The surface covered by the binder, on a bacterial CheW-like domain-containing protein, combined a hydrophobic patch between helix and strands with loops offering charged side chains and exposed backbone. The binder was an antibody Fv. All structures and changes in binding were computed, and none was measured in the laboratory.

Target: MSTRSVDLLVVDDGVALRGYDCRDVVRVEEVAGEPGGYLVRLGRLGSSREVACREVIGSVALAASEIRPVPEALRERIPGEKPWAVGLTVRGMYLLY

Starting Fv: VH: EVQLVESGGGLVKPGGSLKLSCTASGFTFSSYFMSWVRQTPEKRLEWVAFINSDGSKTYYPDTVKGRFTISRDNAENTLYLQMSSLKSEDTAIYYCARERDFSWDYWGLGTTLTVSS VL: DIQMTQSPSSLSASLGGRVTITCKASQDIFGLLAWYQHKPGKGPRLLIHYAARLAPGIPSRFSGSGSGRDYSFSISNLEPEDVATYYCLQSLNGYSFGAGTKLELK

Modelled complex:
Amino acid sequence: MSTRSVDLLVVDDGVALRGYDCRDVVRVEEVAGEPGGYLVRLGRLGSSREVACREVIGSVALAASEIRPVPEALRERIPGEKPWAVGLTVRGMYLLY
Amino acid sequence: EVQLVESGGGLVKPGGSLKLSCTASGFTFSSYFMSWVRQTPEKRLEWVAFINSDGSKTYYPDTVKGRFTISRDNAENTLYLQMSSLKSEDTAIYYCARERDFSWDYWGLGTTLTVSS
Amino acid sequence: DIQMTQSPSSLSASLGGRVTITCKASQDIFGLLAWYQHKPGKGPRLLIHYAARLAPGIPSRFSGSGSGRDYSFSISNLEPEDVATYYCLQSLNGYSFGAGTKLELK
Repeated sequence: MSTRSVDLLVVDDGVALRGYDCRDVVRVEEVAGEPGGYLVRLGRLGSSREVACREVIGSVALAASEIRPVPEALRERIPGEKPWAVGLTVRGMYLLY
Repeated sequence: EVQLVESGGGLVKPGGSLKLSCTASGFTFSSYFMSWVRQTPEKRLEWVAFINSDGSKTYYPDTVKGRFTISRDNAENTLYLQMSSLKSEDTAIYYCARERDFSWDYWGLGTTLTVSS
Repeated sequence: DIQMTQSPSSLSASLGGRVTITCKASQDIFGLLAWYQHKPGKGPRLLIHYAARLAPGIPSRFSGSGSGRDYSFSISNLEPEDVATYYCLQSLNGYSFGAGTKLELK
């Protein structure tokens, strides 16, 4: 179905590992505080938003074949923002935003 | 410091009922999904109930569905497990567990239920 | 339901040594696999989640790996405190534990 491939910035927000399309990442800023962490600014096509996280895990490249609909068994167990898909890779599962 | 303290275990006859409690402290209880997990006398671990952060969704394995009810009182930072129609195979140590990243990162020390005829 | 087959059921190893425990899932679980340590009188302790990520405060002598259906957990430089029972957990569809591995020191 999807022919899309993506490069993800993967973060840990203290609740889940979340992946954001690197093309949407404007910048990543380390912030002081308790707990400290990072602020990821996302923006594309005239919109912007920020997400806070505890740790930036790194980047992951996903092929189109690794992108799947969110499994029904997980749908109600994903806290916070609902992903549009999951990445299913040899390194694990990533939530796609 | 995260703490989870279970209470309410005891000795019950088959067919009886018992309600377990778990008091949470050291974290924002209302932001977390919670579960009850038990350890049988054979040392097997078994998940028995799940509840999401506001209590609107609950899930159970078939072994306890219809007999066990998980609930929470977020104002009192307390998780509950109402158990009815108890069977000898329900004998176990019952743990309260906090979910994070699709696994349980903190557990209590457990409370023991014995179901004996 | 997803069934987890954990091997071996028990292990005996020397201080300073290395042990490896495996879990096989009945279907692909995409790395949604955790490892727990459990000692009598205490609650289980999360060691590893997402197959390979150390939980906060867990020493690096604990490690995990695997993908698909096949997962491994290792302890290096064994210490007396490592005497415990170890369990894997899948959390993709419901929650299922392996049967456990009891670790003893020689």

Numbering runs sequentially along each chain. H: and L: mark the binder's heavy and light chains, and target residues have no prefix. Initially, H:F102 lay against L74 and I78, L:L32 against L74 and M93, and H:F33, H:F50 and L:Y95 around R77. Each variant was made from the best design so far, called the template.

Following L:L32Y/L:L92I, predicted binding was greatly reduced. Both leucines had rested on helical L74, and the backbone of L:L92 had hydrogen-bonded to R77. The variant could not be placed reliably. A bulkier ring or altered branching may have spoiled the fit, but the substitutions were not tested separately.

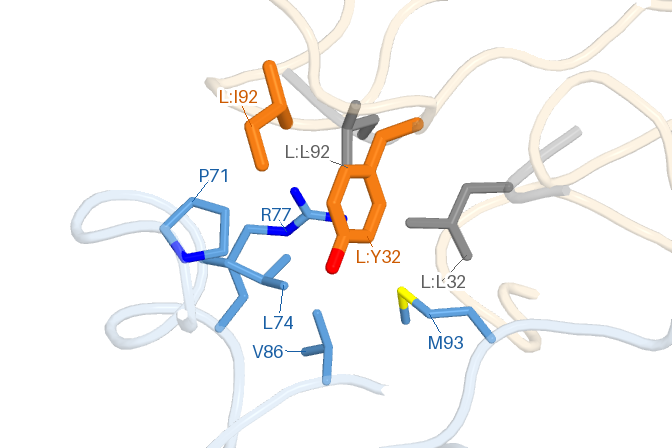
L:L32Y/L:L92I near L74, R77 and M93, with old side chains gray, new ones orange and target residues blue. The close-ups each come from a single predicted structure, whose polar contacts are dashed; a bond that most other predictions lack is treated as absent in the text.

The binder with H:D101E/L:G94D was predicted to fall far short of the template. H:D101 had hydrogen-bonded to the backbone of V15 and A16 while lying near D12, and L:G94 had grazed R77. No dependable complex emerged. A longer acid near D12 or the loss of glycine's flexibility could have been responsible.

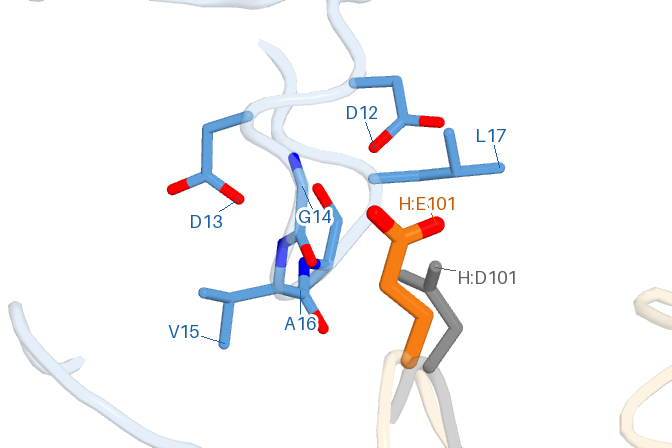
H:D101E laid onto the template's pose, beside D12 through L17.

In the H:F33L/L:F30L variant, the modelled association was stronger, and this became the template. H:L33 kept the contact with R77 but not P79. L:L30 only brushed L88, M93 and their neighbours, where phenylalanine had packed and made a backbone hydrogen bond with M93. Meanwhile H:Y32 engaged G14 and V15, suggesting that the smaller side chains let the Fv settle differently, though neither could be credited alone.

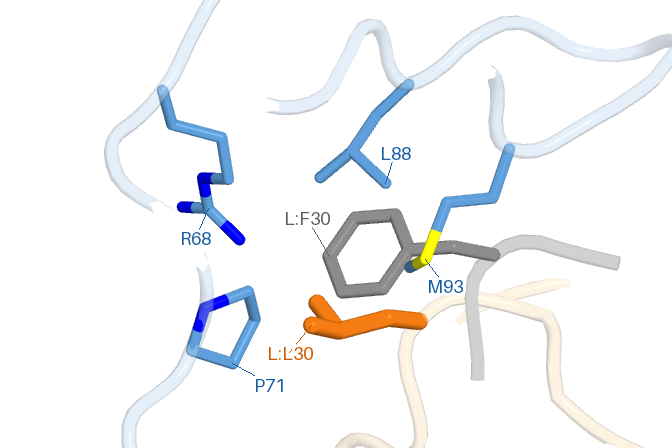
L:F30L among R68, P71, L88 and M93.

With H:D101N applied, binding was expected to be roughly maintained. Asparagine preserved the backbone hydrogen bond with V15 and added contact with A16 and a hydrogen bond to the L17 backbone. These additions brought no evident advantage, and the template kept aspartate.

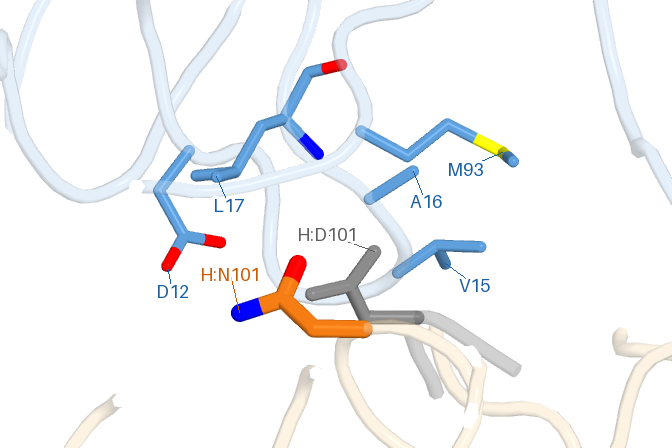
H:D101N near D12, V15, A16 and L17.

Following L:L32E, computed binding dropped sharply. Leucine in this CDR-L1 position had covered L74 and M93, and with glutamate the Fv found no convincing placement. Burying a carboxylate against those nonpolar side chains would probably cost it its hydration without supplying a partner.

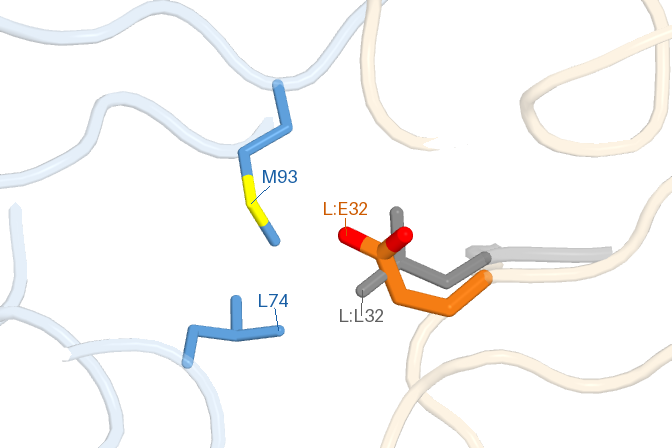
L:L32E laid onto the template's pose, beside L74 and M93.

The binder with L:R53W/L:Y95G greatly underperformed the template in the prediction. L:R53 had hydrogen-bonded to the R91 backbone, while L:Y95 had both lain against R77 and hydrogen-bonded to it. The variant's position was too uncertain to assign contacts, and either loss could have mattered.

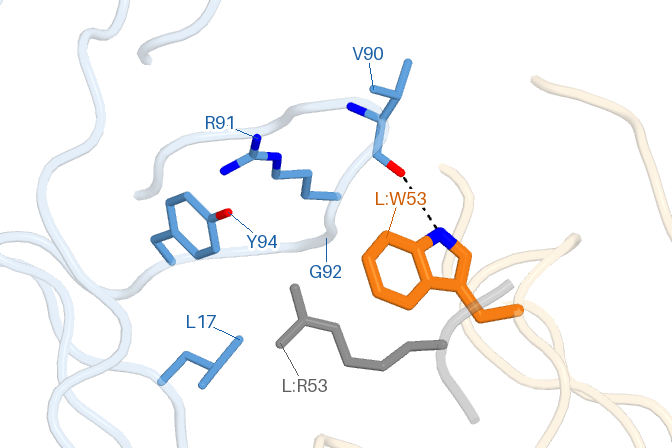
L:R53W near L17, V90, R91 and G92.

In the L:L30S variant, predicted binding was weaker than in the template. Leucine's glancing contacts with R68, P71, L88 and M93 dwindled to a touch on L88. Elsewhere H:R100 lost its hydrogen bond to G14, although H:K57 gained a salt bridge with E76. Serine may have been too small or polar for this largely hydrophobic edge.

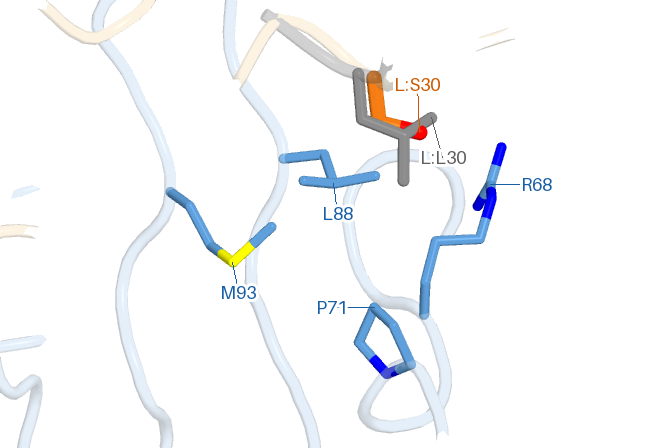
L:L30S among R68, P71, L88 and M93.

With H:Y59H applied, modelled binding was enhanced, and the substitution was carried forward. Tyrosine in CDR-H2 had simply leaned on E76, whereas histidine hydrogen-bonded to it. H:K57 also formed a salt bridge with E76, and H:Y32 a hydrogen bond with R54. The smaller ring plausibly placed a donor at a better distance from the carboxylate.

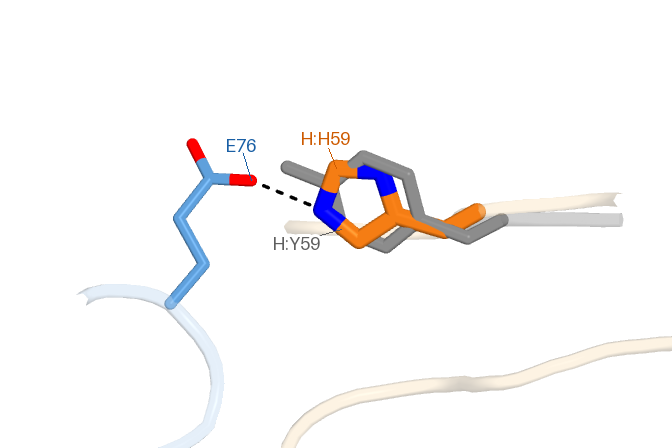
H:Y59H beside E76.

Following H:Y32R, predicted binding improved, giving a new template. Arginine in CDR-H1 retained the hydrogen bond to the G14 backbone and the contact with V15, but gave up tyrosine's packing on G14 and hydrogen bond to R54. Arginine suits exposed carbonyls, yet the contacts did not explain the gain.

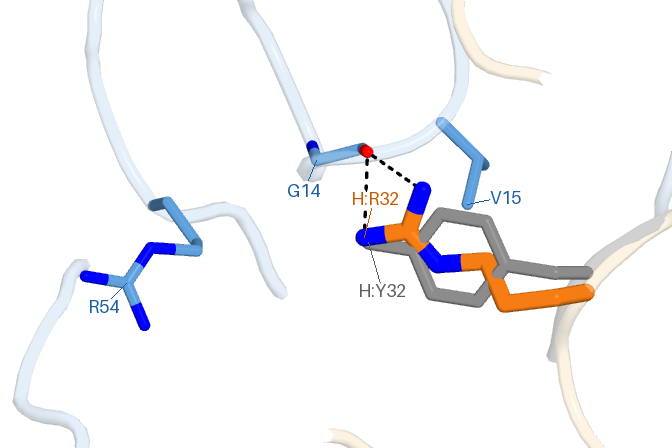
H:Y32R near G14, V15 and R54.

The binder with the reversion H:H59Y was computed to underperform the template. The hydrogen bond to E76 gave way to simple packing, and H:K57 no longer rested against that glutamate. This supported the inference that E76 preferred a well-placed polar partner.

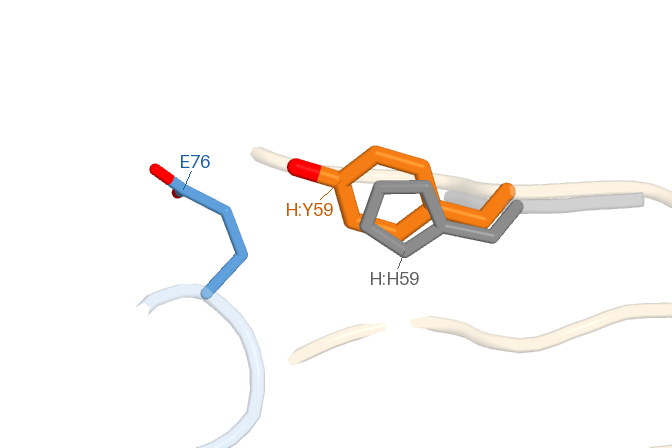
H:H59Y beside E76.

In the H:H59Y/H:R100K variant, the modelled association was weaker than in the template. The hydrogen bond to E76 again disappeared. Lysine preserved arginine's salt bridge with D12 and packing on G14 and V15, but not its hydrogen bond to the G14 backbone. Since the reversion was unfavorable alone, lysine's own effect remained unclear.

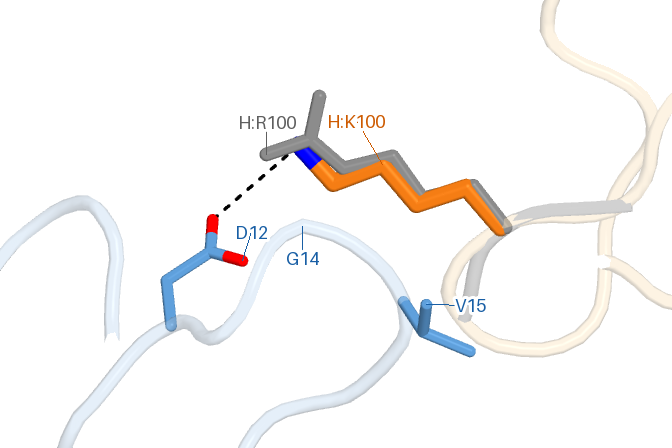
H:R100K near D12, G14 and V15.

With H:D101G/L:R53I applied, binding was expected to be much reduced. Glycine kept the backbone hydrogen bond with V15. Isoleucine lay against R91 without arginine's hydrogen bond, and L:Y50 lost its hold on T89 and R91. A looser CDR-H3, a poorly anchored CDR-L2 or both could account for the decline.

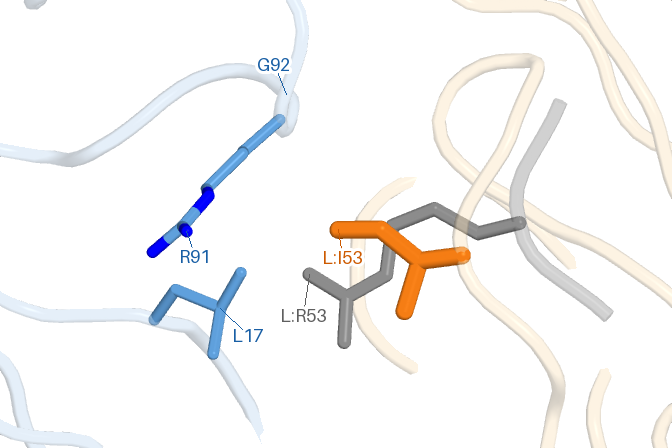
L:R53I near L17, R91 and G92.

Following H:D101N, now on the later template, predicted binding was reduced. Asparagine kept the bond with V15 and added hydrogen bonds to the A16 and L17 backbone, while L:Y50 stopped packing against T89. Its earlier neutrality suggested a dependence on context, and on neither template did added hydrogen bonding amount to an improvement.

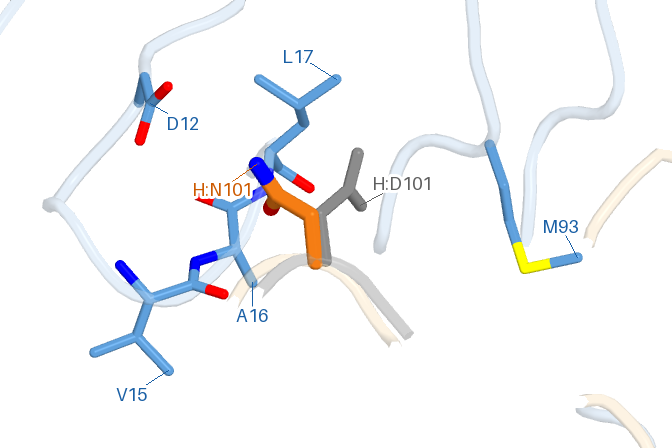
H:D101N with D12, V15, A16 and L17.

The binder with L:G31N was predicted to outbind the template and replaced it. Glycine had made no persistent contact, and asparagine only grazed T89. However, L:L30 now settled on M93 and the L:L92 backbone hydrogen-bonded to R77, so the benefit may have come indirectly, through the seating of the light-chain loops.

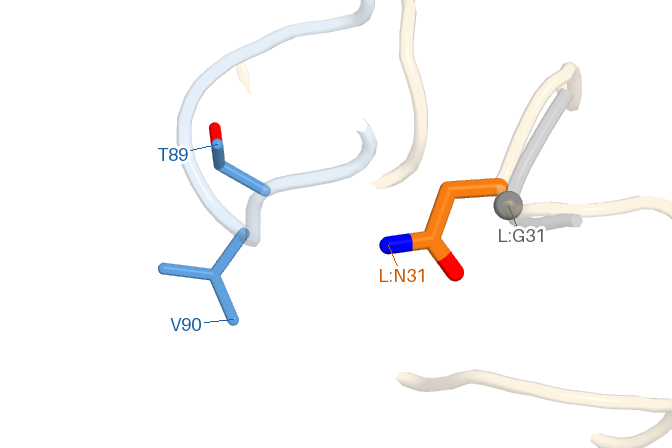
L:G31N near T89 and V90.

In the H:R32F/L:Y50N variant, computed binding was weaker than in the template. Phenylalanine still touched V15 but lacked the hydrogen bond to G14. L:Y50 had spanned T89 through M93, hydrogen-bonding to the backbone of T89 and G92, whereas asparagine scarcely reached this stretch. New contacts from L:N31 to L88 and T89 apparently did not compensate, and the loss could not be apportioned.

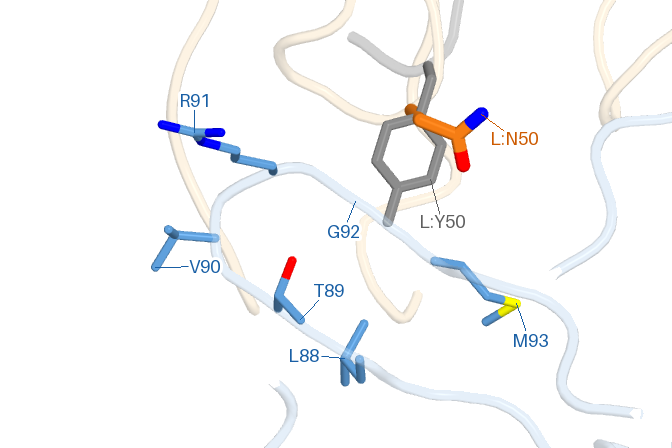
L:Y50N along L88 through M93.

With H:F102T applied, modelled binding fell steeply. The CDR-H3 phenylalanine had nestled among L74, I78, M93 and L95, while threonine merely skimmed R77 and M93. The short, polar side chain presumably left the hydrophobic patch unfilled.

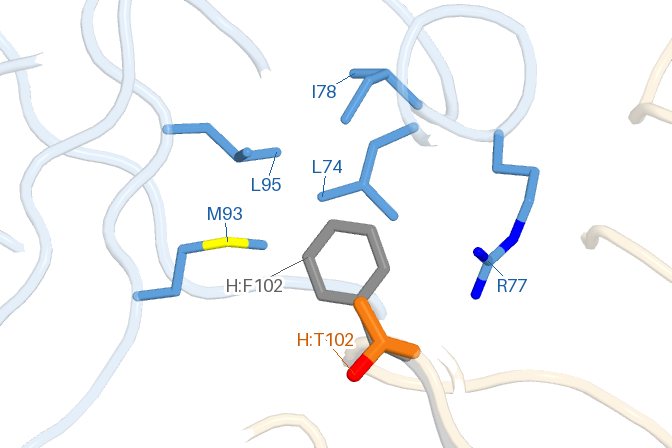
H:F102T among L74, R77, I78, M93 and L95.

Following H:F102V/L:Y95D, predicted binding was severely reduced. The aromatic rings serving the hydrophobic patch and R77 were both removed, and no reliable arrangement remained. Valine's hydrophobicity and aspartate's potential attraction to R77 seemed insufficient together, perhaps because both side chains lacked reach.

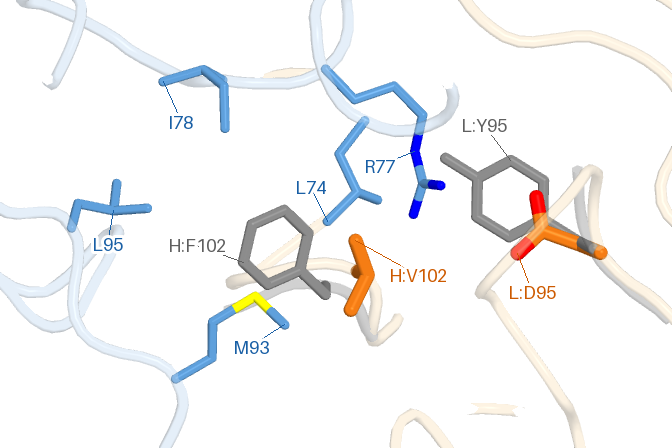
H:F102V/L:Y95D laid onto the template's pose, near L74, R77, I78 and M93.

The binder with L:N93D approximately matched the template in the prediction. Aspartate rested on helical A73 as asparagine had, although L:L30 lost its packing on M93. This contact appeared to tolerate a charge on a side chain of similar shape, and the template was retained.

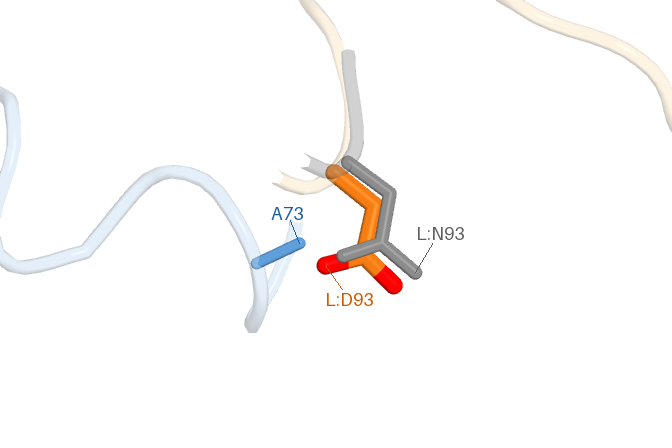
L:N93D beside A73.

The best design thus carried H:Y32R/H:F33L/H:Y59H/L:F30L/L:G31N. Its interface was modelled with confidence, and it was predicted to bind far better than the starting Fv.

Final Fv: VH: EVQLVESGGGLVKPGGSLKLSCTASGFTFSSRLMSWVRQTPEKRLEWVAFINSDGSKTHYPDTVKGRFTISRDNAENTLYLQMSSLKSEDTAIYYCARERDFSWDYWGLGTTLTVSS VL: DIQMTQSPSSLSASLGGRVTITCKASQDILNLLAWYQHKPGKGPRLLIHYAARLAPGIPSRFSGSGSGRDYSFSISNLEPEDVATYYCLQSLNGYSFGAGTKLELK

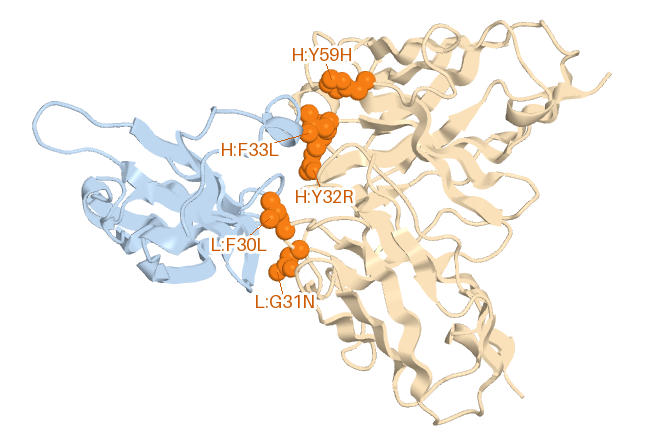
The final complex, with the target pale blue, the binder pale orange and side chains that differ from the start as orange spheres.

The predictions favored a nonpolar center, with a large aromatic at H:102 and leucine at L:32 covering the patch around L74 and M93. Beside it, R77 was enclosed by H:L33, H:F50 and L:Y95 and paired with H:E99. The rim suited hydrogen-bond donors: histidine at H:59, alongside H:K57, for E76, and arginines at H:32 and H:100 for the G14 backbone, the latter also pairing with D12. L:Y50 and L:R53 held the backbone from T89 to G92, although they, like H:R100 and L:Y95, were changed only in paired substitutions. In CDR-L1, leucine was preferred to serine at L:30 and asparagine to glycine at L:31. The predictions argued most clearly against an acid at L:32 or a small polar residue at H:102, and offered no reason to replace aspartate at H:101 for the sake of extra hydrogen bonds.